# Designing a minibinder against a CheW-like domain

Our target is a CheW-like domain-containing protein from Pseudomonadota.

Target sequence: MSAASAIVGSVVSGWIACTFDDITLLIPMEDAGARVDADELVPSAQRLELGMLRWQDELWPAYRLDRELAPVEWQTSPTTVVLPVYANGQARGIVCDQIRSLDHPVAVSLYPIPGCLRERPSPVIALGLYATLRVGLVVRSDSLIRHLDATLGDSAR

Starting binder sequence: FKVKEFYEKMKKQLKAAGFASDEKVDEFLKFFAKNFEEFKEEDGGDDDEEEFIAEAFRRFLSQ

In silico complex, binder last:
């Protein structure tokens, strides 16, 4: 079991870096799917959903996130890409300005965030330092999906 | 290497990670700056600032 797997609580062999608004999420590669162009999404009637991902014979929403990791309205373009994220039999799409795979030989050093330094709930469990001076927010995929559901439950209702 | 630019990027990341107040972000940055002075006394080189930042980060998160 790698140090990353011990911190995340599951097998992690690499990361997908999803960048938007100067924020980078580091998502376990095992929990990510192949990128999807926005024009491949099934249309959605919900205002905050860019569209729907097809996965395991179901449709799952895709979102753009702000700097507090809350869904926001986003104007799609032909170059808009979506990263599928999977956990616990569910999927969510995350709009990314850039997607990079961080696998061998790229190393990510993880720095767990002490709970006493947090003042609000967050799906982020650690900071990751990789490639020169790049820093990303390490998330558990299940925590990210729960965060999205909780945030949308508040705003959608 | 642009130390001020790194600080501003780190501030954004810490806020997204759940550091809701400027006080907590300032606490991290003060700790970082203090260790930066100690590091400058030890070494200088092309990769030194990257190693310093990683080490300061490790020390801060290890308390």

Every structure here, and every verdict on binding, comes from computed prediction rather than measurement.

## The binder's first helix and the loop beyond it

The short version for K12Q: likely no change in binding. The starting design has no reliable pose on the target, and the mutant's Gln12, in helix 1, only grazes target Asp21, Asp22, Ile23 and Arg67. The starting design remains the current lead.

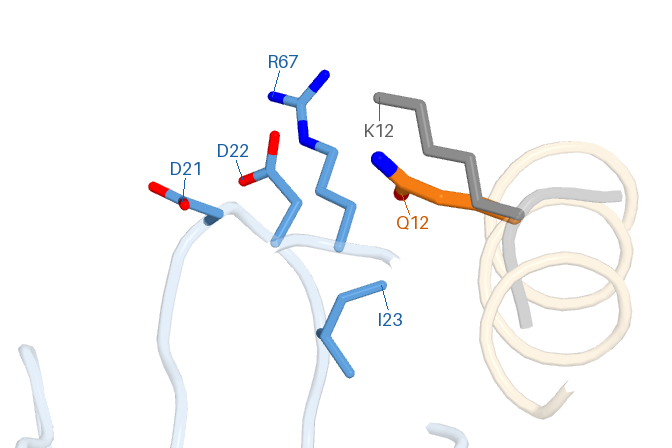
K12Q beside target Asp21, Asp22, Ile23 and Arg67, with the old side chain gray, the new one orange and the target's residues blue. Only one of the repeated predictions is pictured each time, with dashes for its possible hydrogen bonds; a bond that most other predictions lack is treated as absent in the text.

Next we change the same helix with A17E, and the predicted hold on the target is looser. Neither design docks convincingly, so contacts cannot tell us why the larger, charged side chain does worse. We keep the alanine.

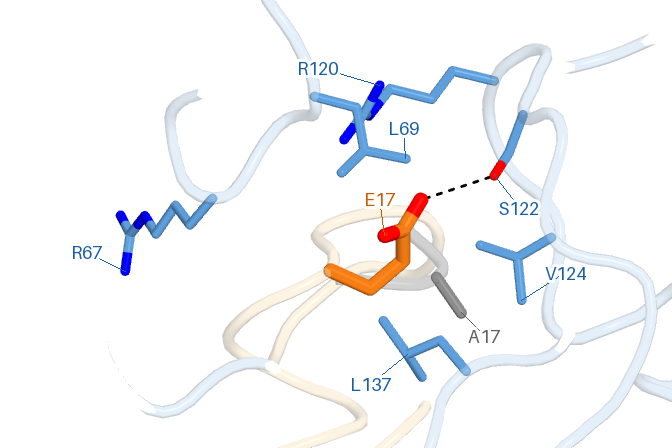
A17E near target Arg120, Ser122, Val124 and Leu137, with the old binder laid onto the new pose.

If we introduce F19M/R58K, the predicted verdict is improvement. A credible pose now appears. Met19, in the loop after helix 1, nestles against target Ile113, Leu117, Arg118, Ser122 and Val124, while its backbone hydrogen-bonds to those of target Glu119 and Arg120. Lys58, in helix 3, makes no lasting contact. Flexible methionine may fit where a rigid ring could not, though neither substitution is tested alone. This mutant becomes the current lead.

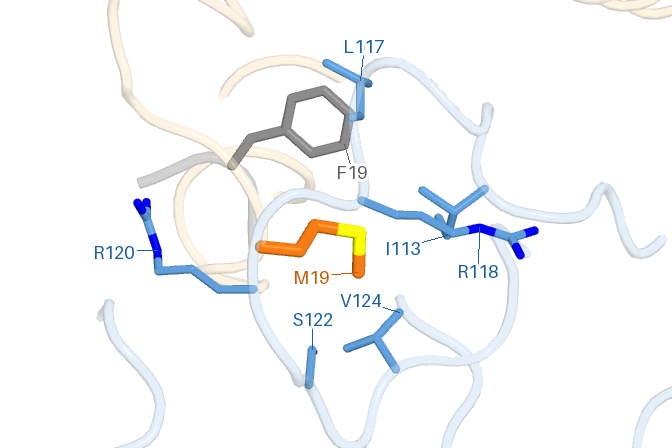
F19M among target Ile113, Leu117, Arg118, Ser122 and Val124, with the old binder laid onto the new pose.

## Around target Tyr111 to Glu119

Set against the current lead, K2H/F57G is predicted to bind less well. Binder position 2 just brushes target Leu133 either way. In helix 3, however, Phe57 rests on target Tyr111, and glycine gives up that contact. The missing ring is the likelier culprit, and glycine also tends to weaken helices. We keep neither substitution.

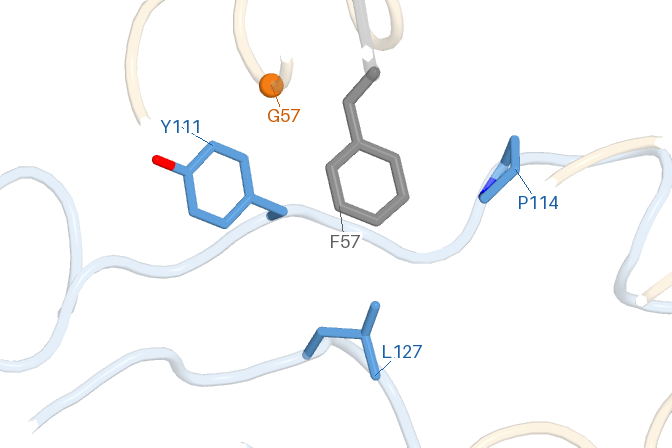
F57G beside target Tyr111, Pro114 and Leu127.

K24R leaves us with an equally good binder, by prediction. Lys24, in helix 2, only skims target Cys116, Leu117 and Glu119. Arginine leans on that leucine and forms a salt bridge with the glutamate, but an exposed ion pair competes with water and may be worth little. Lysine stays.

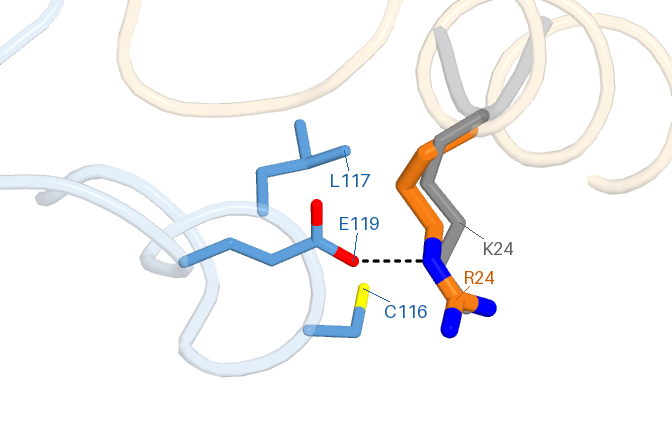
K24R beside target Cys116, Leu117 and Glu119.

For F28N, the short version is likely worse binding. Phe28, also in helix 2, covers target Pro114, Cys116 and Leu117. With asparagine there, the binder no longer has a dependable pose. A small polar amide is presumably a poor cover for this nonpolar patch, and we retain the ring.

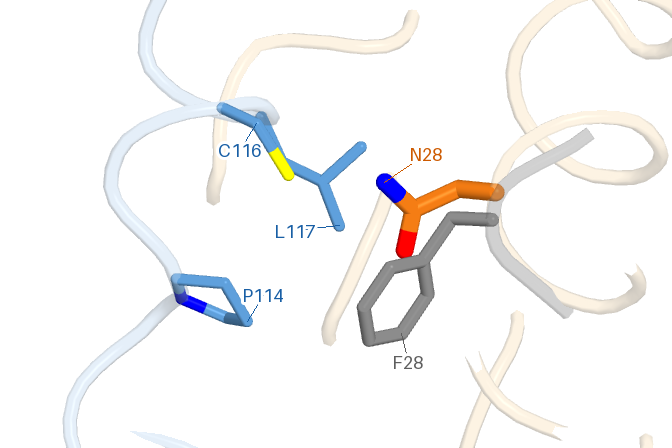
F28N near target Pro114, Cys116 and Leu117, with the mutant laid onto the earlier design's pose.

Now the change is L61M, and the modelled hold is far tighter. Leu61, near the end of helix 3, hardly reaches target Pro114, whereas methionine lies against both that proline and target Tyr111. Its longer, unbranched chain seems to close a gap, and sulfur pairs well with aromatic rings. Elsewhere, binder Lys24 settles against target Glu119, and binder Lys9 no longer sits close to the like charge of target Arg134. This is now the current lead.

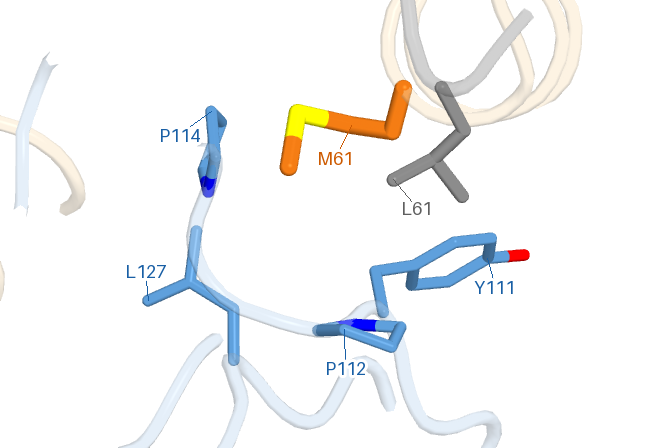
L61M beside target Tyr111, Pro112, Pro114 and Leu127, with the old binder laid onto the new pose.

If L14A goes in, the computed verdict is severe impairment. Leu14 reaches from helix 1 to target Leu117 and Leu127, and alanine holds on to neither. The pose shifts: the binder's backbone finds new hydrogen bonds around target Glu119 and Arg120, but binder Gln13 loses its bond to target Thr24, and binder Ala17 leaves target Leu137. Leucine appears to be a hydrophobic anchor, and it stays.

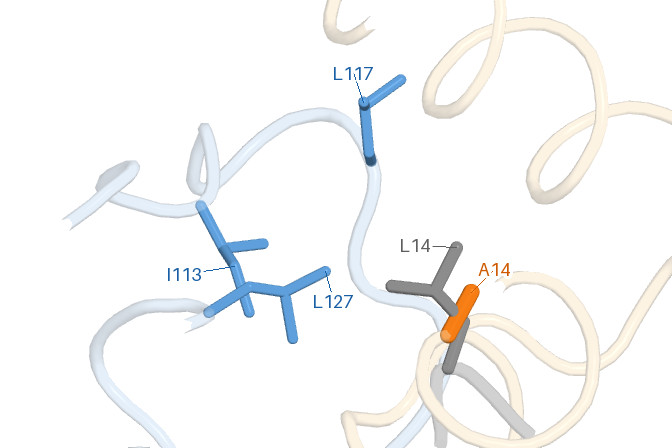
L14A facing target Ile113, Leu117 and Leu127.

We compare F28L with the current lead and find its predicted binding far inferior. Phe28 sits on target Pro114 and Leu117, and leucine, like asparagine before it, leaves no trustworthy pose. Being nonpolar is apparently not enough, and the breadth of the flat ring probably matters. Phe28 remains.

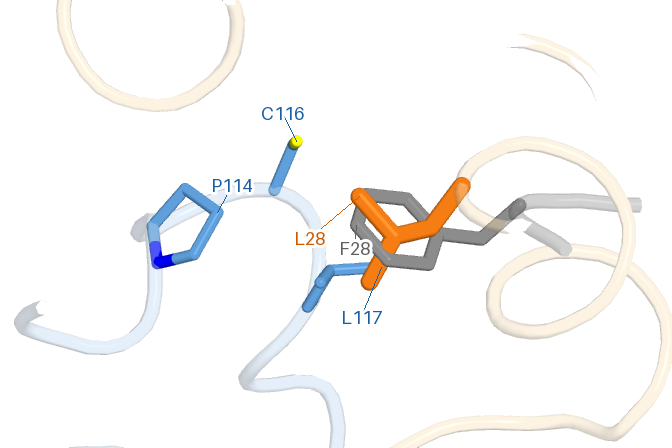
F28L near target Pro114, Cys116 and Leu117.

## The edges of the interface, at target Leu133 and Ile23

F6Y leaves the binder much weaker in the prediction. Phe6, in helix 1, contacts target Leu133. Tyrosine adds target Leu129 and Val135, along with a hydrogen bond to the backbone of target Leu133, and binder Lys2, Lys9 and Ala20 gain contacts too. Yet binder Glu50 and Ile53 both come away from target Leu133. Making room for the hydroxyl may displace helix 3, at a cost the new contacts cannot repay. We keep phenylalanine.

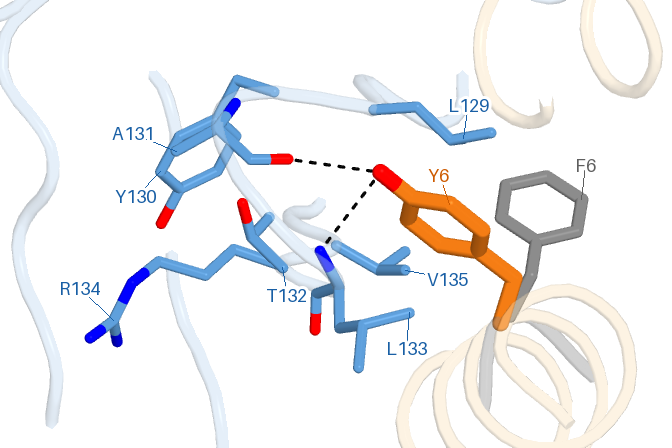
F6Y beside target Leu129, Leu133 and Val135, with the old binder laid onto the new pose.

In short, E49D likely means better binding. This position lies in the loop before helix 3, and neither acid makes steady contact with the target. The only difference is that binder Glu50 leaves target Thr132, so the contacts do not explain the gain. Aspartate often caps the start of a helix well, but here that is a guess. The mutant takes over as the current lead.

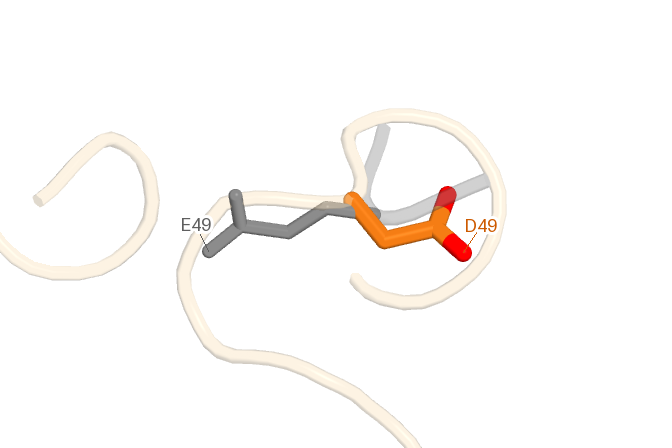
E49D, with no target residue close enough to be drawn.

Our next change is A16T/G18E/M19L, and the expected hold is far looser. Binder Thr16 touches target Ile23, as alanine does. In the binder's loop, Glu18 trades glycine's backbone hydrogen bond to target Arg120 for a salt bridge, but presses against the like charge of target Glu68. Leu19 retains only target Ile113 and the backbone bond to target Glu119 from methionine's broad network. Binder Ala17 also loses target Ser122 and Val124. The loop seems to have come unseated, though we cannot blame any one substitution. All three are dropped.

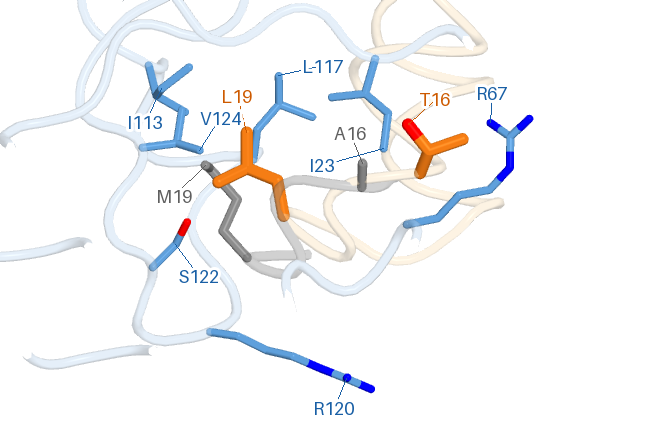
M19L and A16T near target Ile23, Ile113, Leu117, Arg120, Ser122 and Val124.

With Q13Y/D22K/K58P introduced, the predicted verdict is marked impairment. Binder Tyr13 preserves glutamine's contacts, including hydrogen bonds to the backbones of target Asp22 and Thr24, and adds target Val135 and Gly136. Binder Lys22 pairs with target Glu68, where aspartate has no steady partner. But binder Pro58 keeps only target Tyr111, losing target Leu129, and binder Lys12 loses its salt bridge to target Asp22. Proline inside helix 3 is the natural suspect, since it disrupts helical hydrogen bonding, but it is not tested alone. The current lead stands.

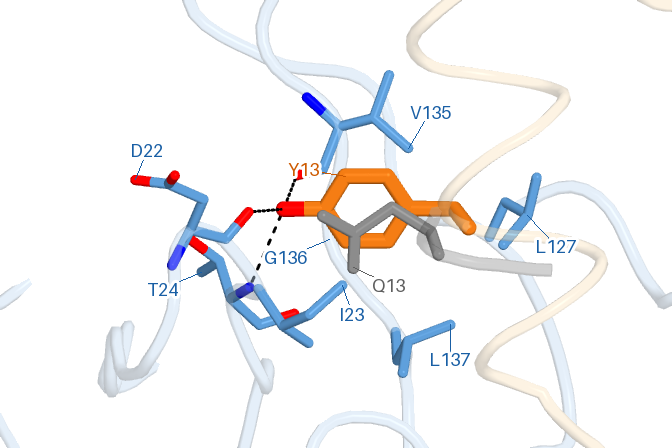
Q13Y beside target Asp22, Ile23, Thr24, Val135, Gly136 and Leu137.

## Across the target's nonpolar face and its rim

We set K24R against the current lead again, and the predicted binding is indistinguishable. Where lysine rests on target Glu119, arginine forms a salt bridge with it and a hydrogen bond to the backbone of target Cys116. In a second background, then, these polar contacts bring no clear benefit, and we keep lysine.

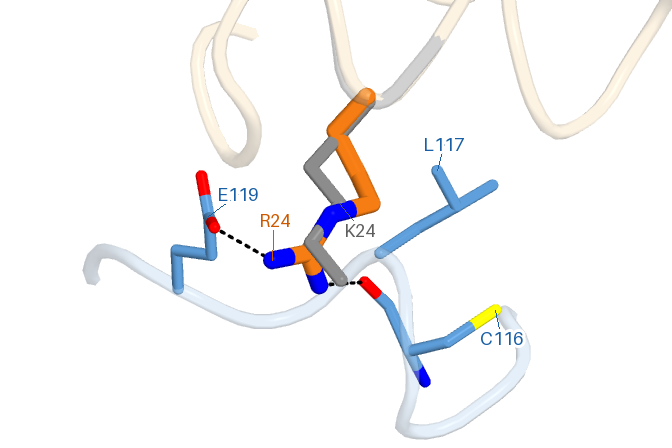
K24R near target Cys116, Leu117 and Glu119.

F57M leaves a much weaker binder, as modelled. Methionine fails to keep the contact that Phe57 makes with target Tyr111. Binder Lys58 also lets go of target Tyr111 and Leu129, and binder Glu50 of target Leu133. Together with the glycine mutant, this suggests that the rigid ring helps seat helix 3. Phe57 stays.

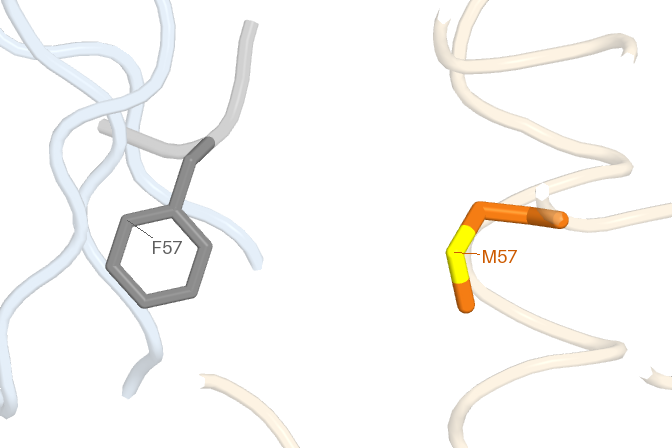
F57M, with the old binder laid onto the new pose and no target residue close enough to be drawn.

The short version for K9S/M10L/Q13H: likely better binding. All three lie in helix 1. Ser9 sits against target Val135, which lysine only grazes, while Leu10 keeps methionine's contact with target Leu127 but gives up the valine. His13 loses glutamine's hydrogen bond to target Asp22, keeps the one to the backbone of target Thr24 and adds another to that of target Val135. Its ring lies against target Ile23, Val135, Gly136 and Leu137.

Binder Phe6 gains target Leu129 and Val135, although binder Lys58 loses target Leu129 and binder Lys12 nears the like charge of target Arg67. Helix 1 may simply fit more snugly, but the credit belongs to the set, and we carry all three forward.

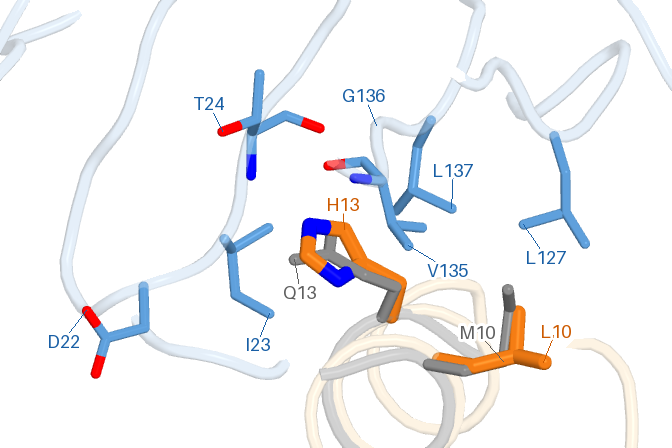
Q13H and M10L beside target Ile23, Thr24, Leu127, Val135, Gly136 and Leu137.

## The whole interface

This mutant is the best design overall. It carries K9S/M10L/Q13H/F19M/E49D/R58K/L61M, has a confidently modelled interface, and is predicted to bind far better than the start.

Final binder sequence: FKVKEFYESLKKHLKAAGMASDEKVDEFLKFFAKNFEEFKEEDGGDDDDEEFIAEAFKRFMSQ

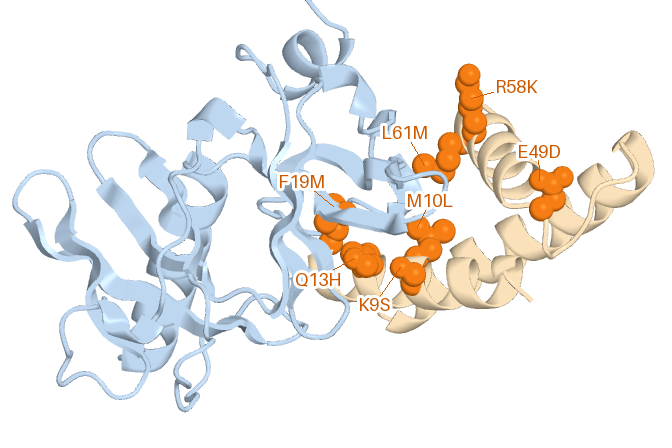
The whole final complex, with the target pale blue, the binder pale orange and the side chains that differ from the start as orange spheres.

So what does this target want? The predictions favor well-fitted nonpolar side chains. On the binder, that means Leu14 against target Leu117 and Leu127, Phe28 over target Pro114 and Leu117, Phe57 and Met61 at target Tyr111, and Phe6 beside target Leu133.

With less certainty, since these were only varied in combination, they favor binder Gly18 and Met19, whose backbone bonds to the target's loop at Glu119 and Arg120. The same goes for a small residue at binder position 9, leucine at 10, and histidine at 13 bridging the backbones of target Thr24 and Val135. Aspartate is preferred at binder position 49, for reasons the contacts do not reveal.

The predictions argue against shrinking Leu14, replacing the rings of Phe28 or Phe57, or adding a hydroxyl to Phe6. More tentatively, they discourage glutamate at binder positions 17 and 18 and proline in helix 3. Extra salt bridges at the rim bring no clear predicted gain, so get the nonpolar fit in place first.